User: The target is the bacterial HTH-type transcriptional repressor NsrR.

Target sequence: MRFITKDSDYAVRALVCIAKSRDFVSAREISAKTKIPLPFLRRILRKLAEENIIESKEGVSGGVRLKQNPHLIQLEKIVHIFQGDIKISDCLFRNKACPNRKTCTLRNKLKNIEKEIKKEFKKITIASLINNDYGGKNG

Starting nanobody, numbered sequentially along its chain: QVQLVESGGGLVQAGGSLRLSCAASGSDGGISWNGWYRQAPGKQRELVAAISSSGSTNYADSVKGRFTLSRDNAKNTVYLQMNSLKPEDTAVYYCNVLYDGSYWGQGTQVTVSS

Modelled complex:
């Protein structure tokens, strides 16, 4: 089980790369820096633009840039866009609801864990993922 | 390498005003993204105000209508105008700027007495 899919992981890495640029950055430059294959990256960038997280500009000086402040772009939002809510409990009864859904103690405890994971993902922002390797200047 | 200098903090009575500034200096100049944070004793650091790429601002609910964030690109400086200050605004205020990395100011104390 993975909490974060490949699409979500790549989207976060692309956004961190984009956030380090002063203006528009080309998809080719993002692909080179992140090692995300260009076709895959273009699909991720299209989705991010549809969600109004980035904007694009055509032409020789074009590319993508953030439309939202990276201090406000939560990891939880990006994960939701690409994979929906994180689920822990569905696999045991995937095709049928548990017969005692409202009283299932295990399901209720797992739902509380899912809520705590979501809270932690809301605390992580794209800005918080930008590293300076020179002297530990992370916030 | 970007260096940030914060100023404008201090002691003020409730209902008063302070203006914080965060001036960026470095070889490239320019402020890409700003977020102002604050941290009260015993509490987690929280985002107070931020500027989008289009120049529009976003504020925490607790300060909306009282705080105004502005940017002077010619001076590479951002300002946080804090009006109608309350004792619960007491905290160390930190400027963050994202440029080619993440840069923090040293923090400036704001104390609001009743």
């Amino acid at each position: 089980m993975r909490f974060i899919t490949k699409d979500s992981d790549y989207a976060v890495r692309a956004l961190v790369c984009i956030a380090k640029s002063r203006d528009f950055v080309s998809a080719r430059e993002i692909s080179a820096k992140t090692k995300i294959p260009l076709p895959f990256l273009r699909r991720i960038l299209r989705k991010l633009a549809e969600e109004n997280i980035i904007e694009s500009k055509e032409g020789v000086s074009g590319g993508v840039r953030l439309k939202q402040n990276p201090h406000l772009i939560q990891l939880e939002k990006i994960v939701h866009i690409f994979q929906g809510d994180i689920k822990i409990s569905d696999c045991l009864f995937r095709n049928k609801a548990c017969p005692n859904r409202k009283t299932c103690t295990l399901r209720n405890k797992l739902k509380n864990i899912e809520k705590e994971i979501k809270k932690e993902f809301k605390k992580i922002t794209i800005a918080s993922l930008i590293n300076n390797d020179y002297g530990g200047k992370n916030g | 390498q970007v260096q940030l200098v914060e100023s404008g903090g201090g002691l003020v009575q409730a209902g008063g005003s302070l203006r914080l500034s965060c001036a960026a200096s470095g070889s490239d100049g320019g402020i890409s993204w700003n977020g102002w944070y604050r941290q009260a004793p015993g509490k987690q650091r929280e985002l107070v105000a931020a500027i989008s790429s289009s120049g529009s601002t976003n504020y925490a609910d607790s300060v909306k209508g009282r705080f105004t964030l502005s940017r002077d690109n010619a001076k590479n400086t951002v300002y946080l105008q804090m009006n109608s200050l309350k004792p619960e605004d007491t905290a160390v205020y930190y400027c963050n700027v994202l440029y080619d990395g993440s840069y923090w100011g040293q923090g400036t104390q704001v104390t609001v007495s009743s």

Structures and binding outcomes alike are computed here, not measured.

Suppose A50W+L98D is introduced into the binder, where A50 rests against target L72, and L98 against target P70, H71, A127 and I130. What happens to binding?

Advisor: It probably weakens a great deal. No reliable pose emerges, so the new contacts are unknown. Aspartate likely pays a penalty for burying its charge in the largely nonpolar patch that leucine covers, though the bulky tryptophan may also contribute.

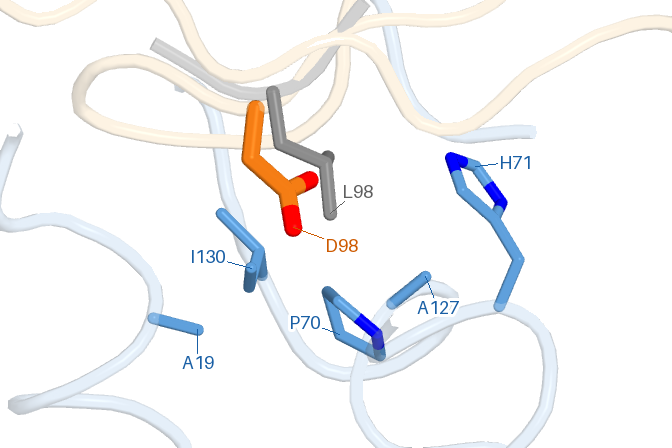
L98D laid onto the parent's pose near target P70, H71, A127 and I130, with the old side chain gray, the new one orange and target residues blue. Throughout, dashed lines are the polar contacts of just the one model drawn; some don't hold up in repeat predictions, and the text doesn't count them.

User: Binder S52 only grazes target N69, while L98 covers that same patch. Is S52L+L98D bad news for binding?

Advisor: Yes, the prediction is very bad news, again with no dependable pose. The shared L98D is the natural suspect, although neither variant tests it alone.

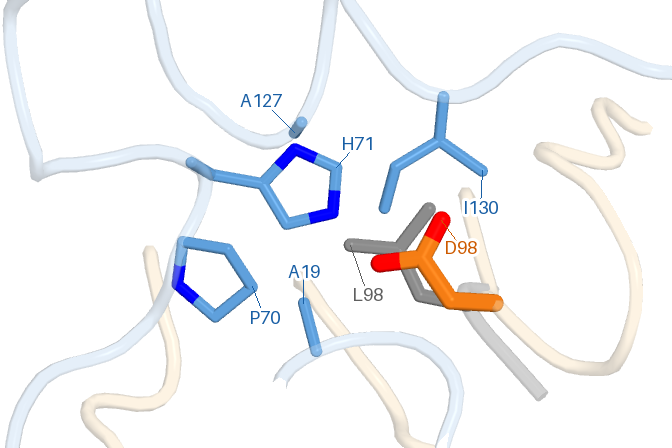
L98D superimposed on the parent's pose, beside target P70, H71, A127 and I130.

User: What do you anticipate from S52R+D100N? In the binder, S52 lightly touches target N69, and D100 target K20.

Advisor: A steep decline in predicted binding, so the starting design remains the parent. The variant cannot be placed with confidence. Arginine may crowd the target loop around N69, and removing the acid may cost an attraction to target K20.

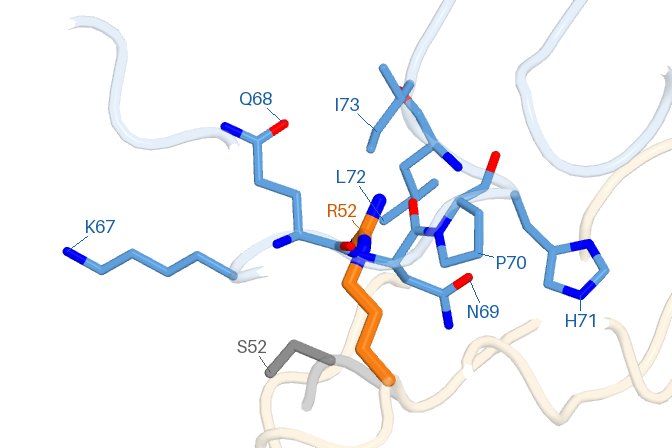
S52R laid onto the parent's pose, along target K67 to I73.

User: Binder Y99 lies against target R22 and hydrogen-bonds to it, while D100 brushes target K20. How does Y99S+D100E fare against the parent?

Advisor: It fares far better in the prediction and becomes the parent. S99 just reaches target K20, and E100 skims target K20 and I130. The pose shifts: binder S32 and S53 gain hydrogen bonds to the target backbone at A19 and R22 respectively, while binder N34, G35 and L47 lose contacts with target N69 or H71. Since the new side chains touch so little, the gain may come from letting the binder settle differently.

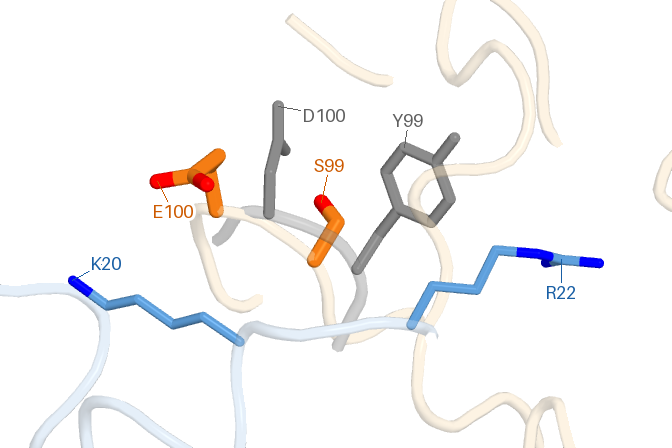
Y99S+D100E with target K20 and R22.

User: Is G29A+W33F expected to increase affinity? Binder G29 grazes target R22, and W33 lies across target Q68, N69 and P70.

Advisor: No, a decrease is expected. A29 still only grazes target R22, and F33 meets target L66, N69 and P70. The binder moves, regaining the contact between its L47 and target H71 but losing the hydrogen bonds from its S32 and S53. Those losses may explain the decline, and either mutation could cause them.

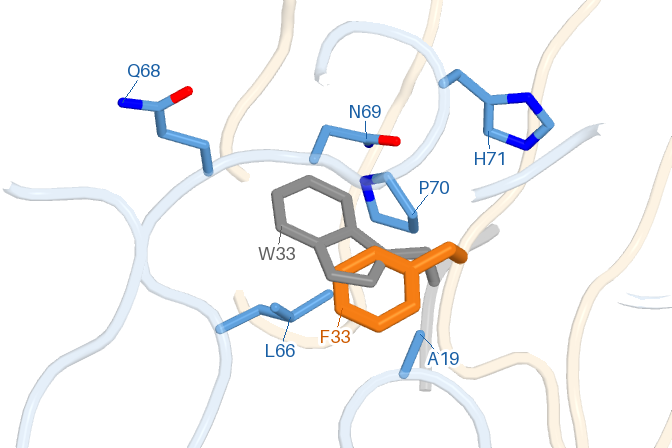
W33F among target L66, Q68, N69 and P70.

User: Binder S32 hydrogen-bonds to the backbone of target A19, and N58 skims target N69 and L72. Sort S32Y+N58S into stronger binder, weaker binder or no change.

Advisor: Essentially no predicted change, so the parent stays. Y32 leans on target S21 and R22, and S58 on target L72. In the shifted pose, binder G35 and L47 engage target H71, while binder S53 lets go of target R22. Gains and losses plausibly cancel.

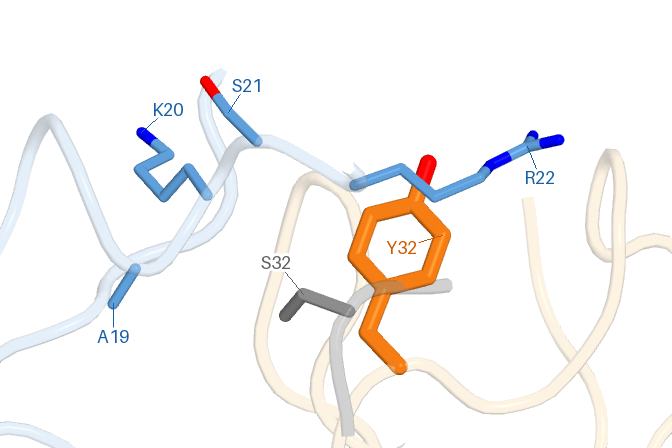
S32Y beside target A19, K20, S21 and R22.

User: Suppose the binder takes W33H+N96Q. W33 covers target Q68, N69 and P70, and N96 hydrogen-bonds to target H71. What happens?

Advisor: Binding probably weakens. Q96 keeps the hydrogen bond, while H33 contacts target A19 and P70 and no longer covers Q68 and N69. A smaller, more polar ring may suit this loop less well, although the longer glutamine could share the blame.

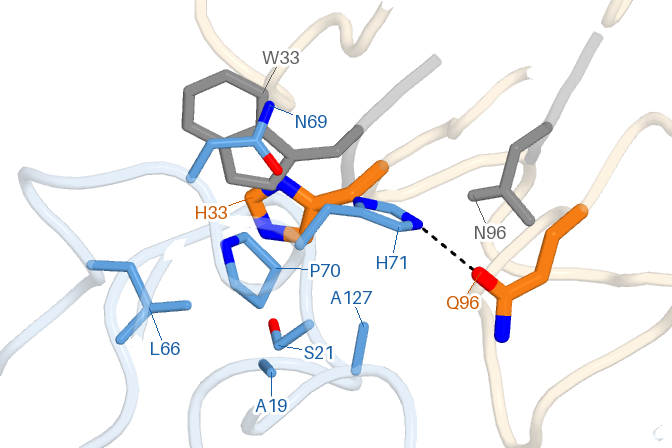
W33H+N96Q with target A19, N69, P70 and H71.

User: Binder G29 and S54 make only glancing contact with target R22 and R65 respectively. Is G29L+S54I bad news?

Advisor: Yes, binding is predicted to weaken. Neither new side chain finds a lasting partner, and the pose shifts, breaking the hydrogen bonds from binder S32 and S53. The added hydrophobic bulk apparently buries nothing useful, and new contacts elsewhere do not seem to compensate.

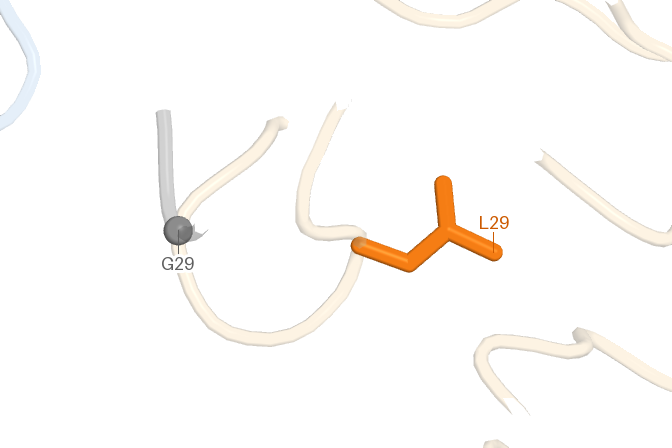
G29L with the parent laid onto the new pose and no target residue close enough to draw.

User: What do you anticipate from W33F+N58Q? Binder W33 sits on target Q68, N69 and P70, and N58 just reaches target N69 and L72.

Advisor: A large decline in modelled binding. F33 contacts target L66, N69 and P70, and Q58 rests on target L72. As the binder shifts, its S53 loses packing against target R22, and its W104 against target H71. These modest changes do not readily explain so large a drop.

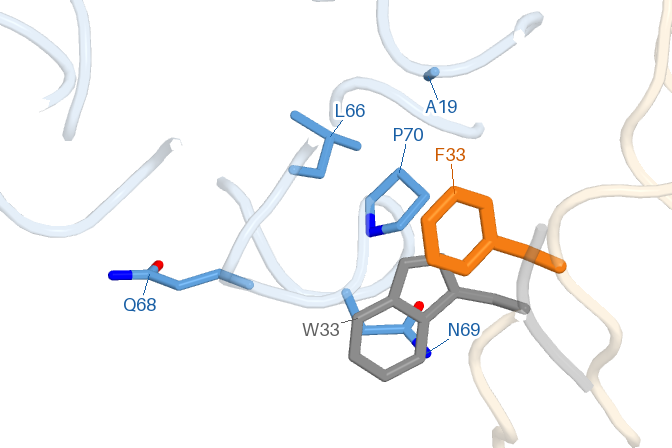
W33F near target A19, L66, Q68, N69 and P70.

User: Binder S53 nestles against target R22 and hydrogen-bonds to its backbone. Is S53R expected to increase affinity?

Advisor: No, little change is expected, and the parent stays. R53 lands near target R65, another positive charge, and binder S32 loses its hydrogen bond. The shifted pose may offset this through new contacts from binder W33, L47 and I51 to target L66, H71 and N69 respectively.

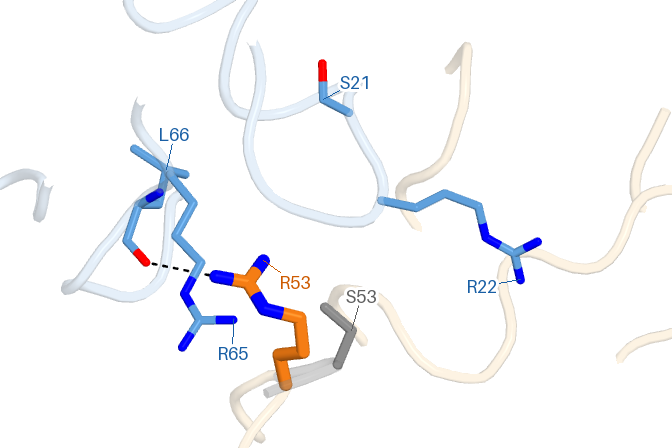
S53R with target S21, R22, R65 and L66.

User: Sort S32N into stronger, weaker or no change. The binder's serine hydrogen-bonds to the backbone of target A19.

Advisor: A stronger binder, by prediction, so S32N joins Y99S+D100E in the parent. N32 only lightly touches target A19, S21 and R22. The pose shifts: binder W33 reaches target L66, and binder G35 and L47 engage target H71, while binder S53 and W104 lose contacts. The benefit may be indirect, but S32Y+N58S rearranges similarly without a gain, so the contacts do not fully explain it.

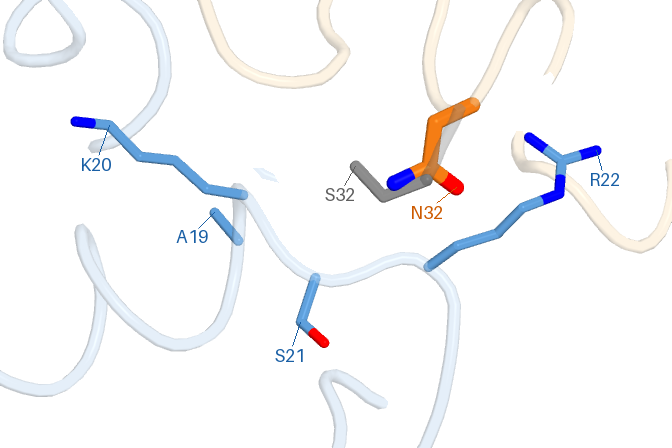
S32N beside target A19, K20, S21 and R22.

User: Binder N34 and A50 both sit at the fringe of target N69 and H71. Suppose N34R+A50I is introduced. What happens?

Advisor: Binding probably weakens sharply. I50 presses against target N69, H71 and L72, but R34 finds no stable partner. The binder shifts and loses backbone hydrogen bonds from its G29 and G35 to target R22 and H71. There may be too little room for two larger side chains here.

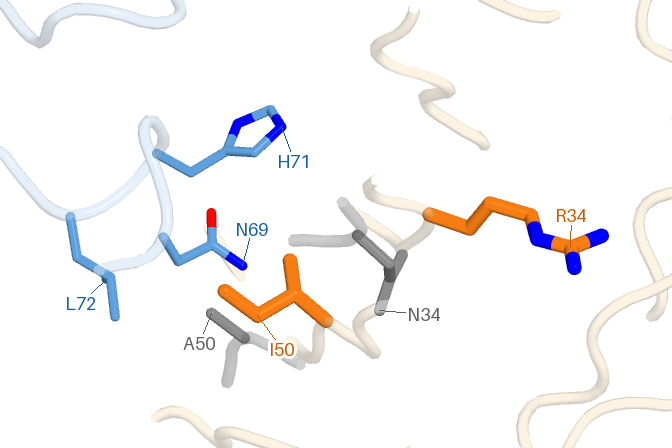
N34R+A50I with target N69, H71 and L72.

User: Binder N58 now rests on target L72. How does N58Q alone fare against the parent?

Advisor: It fares worse in the prediction. Q58 still contacts target L72, but the backbone hydrogen bond from binder G29 to target R22 disappears. The extra methylene seems to add nothing locally, and its link to that loss is unclear.

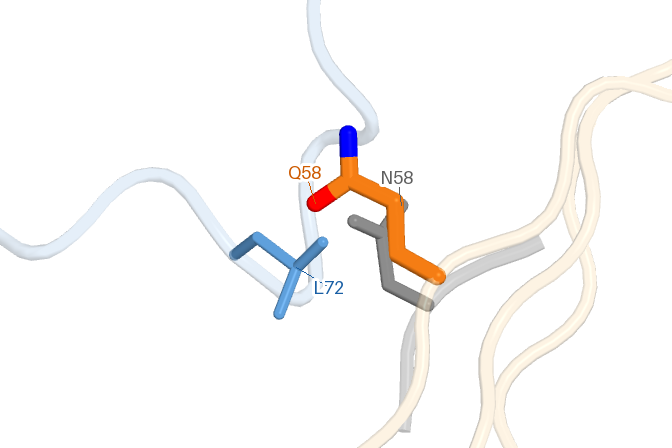
N58Q next to target L72.

User: Is A50H+G101S bad news? Binder A50 skims target N69 and H71, and G101 skims target I130.

Advisor: Yes, predicted binding is far weaker. H50 lies against target N69 and hydrogen-bonds to it, while S101 grazes target I130, N131 and D133. Binder S102 gains backbone hydrogen bonds to target N131 and D133, but binder G35 and I51 lose theirs to target H71 and N69. Bulk at position 50 may unseat this target loop, which fits A50W and A50I too, though each comes with a second mutation.

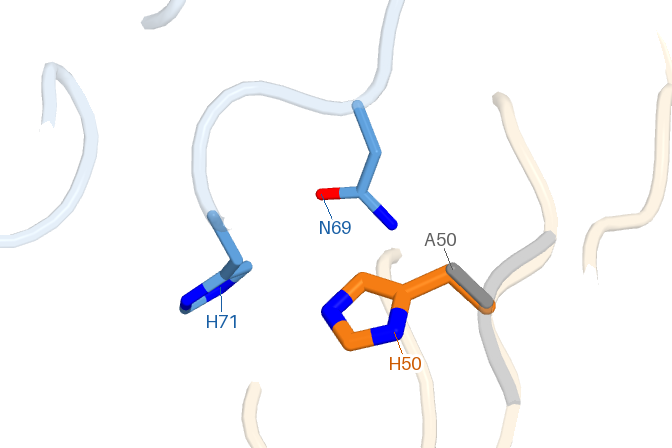
A50H near target N69 and H71, with the parent laid onto the new pose.

User: Binder W33 now covers target L66, Q68, N69 and P70, and N34 brushes target N69 and H71. What do you anticipate from W33F+N34A?

Advisor: A predicted improvement, and both mutations enter the parent. F33 keeps target L66, N69 and P70, and A34 keeps the same light contacts. Binder G29, G35 and Y37 lose hydrogen bonds, so the contacts do not explain the gain. Since W33F appears in two weaker variants of an earlier parent, the smaller residue at 34 or the presence of N32 may make the difference.

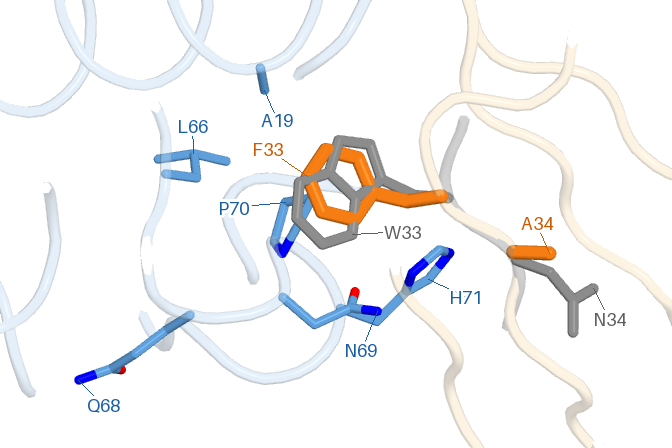
W33F+N34A among target L66, Q68, N69, P70 and H71.

User: Binder N58 still leans on target L72. How does N58Q fare against this parent?

Advisor: About equally in the prediction, so N58 stays. Q58 keeps the contact with target L72, and nothing else changes. This parent already lacks the G29 hydrogen bond that N58Q costs the earlier one, which may explain the milder result.

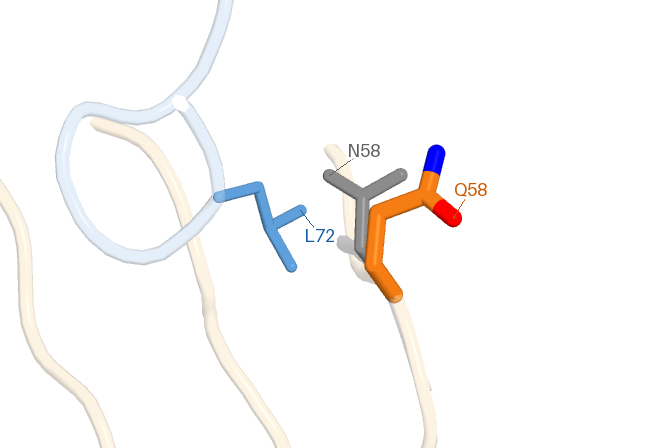
N58Q alongside target L72.

User: Binder D28 has no persistent target contact, while S102 rests on target I130 and makes a backbone hydrogen bond to target N132. Is D28Y+S102D expected to increase affinity?

Advisor: No, a large decrease is expected. Y28 also finds no partner, and D102 hydrogen-bonds to target H71 instead of holding I130 and N132. The pose shifts, and binder L47, I51 and L98 lose contacts with target H71, N69 and A127 respectively. A charge beside nonpolar I130 is the likelier cause, though it is not tested alone.

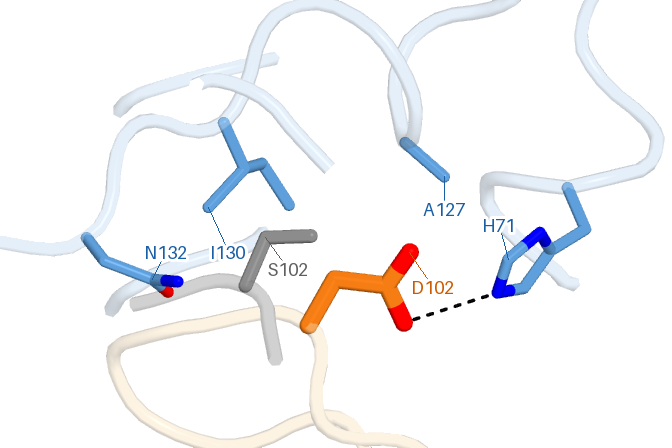
S102D with target H71, A127, I130 and N132.

User: Which design is best overall?

Advisor: The one carrying S32N+W33F+N34A+Y99S+D100E. It is predicted to bind far better than the start, with a confidently modelled interface.

Its sequence: QVQLVESGGGLVQAGGSLRLSCAASGSDGGINFAGWYRQAPGKQRELVAAISSSGSTNYADSVKGRFTLSRDNAKNTVYLQMNSLKPEDTAVYYCNVLSEGSYWGQGTQVTVSS

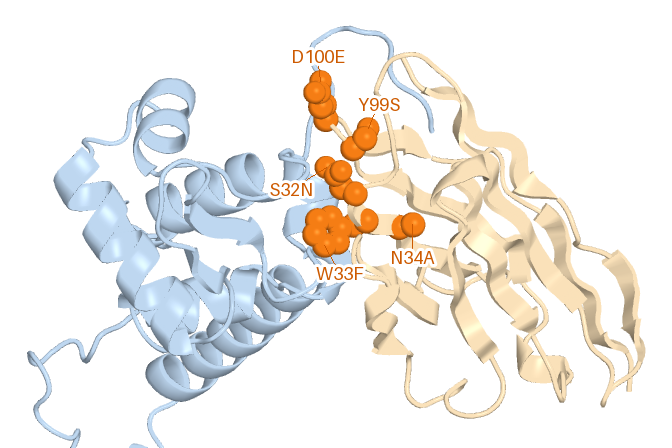
The final complex, with the target pale blue, the binder pale orange and side chains that differ from the start as orange spheres.

User: What does this target want from a binder?

Advisor: The predictions favor a close fit around target L66 to L72, extending to A127 and I130. In the best design, aromatic binder F33 covers target L66, N69 and P70, and hydrophobic binder L98 covers target P70, H71, A127 and I130. Binder Y37 and L47 flank target H71, binder N96 hydrogen-bonds to it, and binder N58 rests on target L72.

Neutral polar groups complete the interface. Binder N32 hydrogen-bonds to the backbone of target S21 in this design, and binder Q44 to target K123. Binder I51 and S102 make backbone hydrogen bonds to target N69 and N132.

The predictions also favor small residues at binder positions 34 and 50, and serine with glutamate at 99 and 100. They argue against aspartate at 98 or 102 and bulk at 50 or 52, although these lessons all rest on paired mutations. Extra contacts alone do not ensure better predicted binding, and a mutation's effect can change with its parent.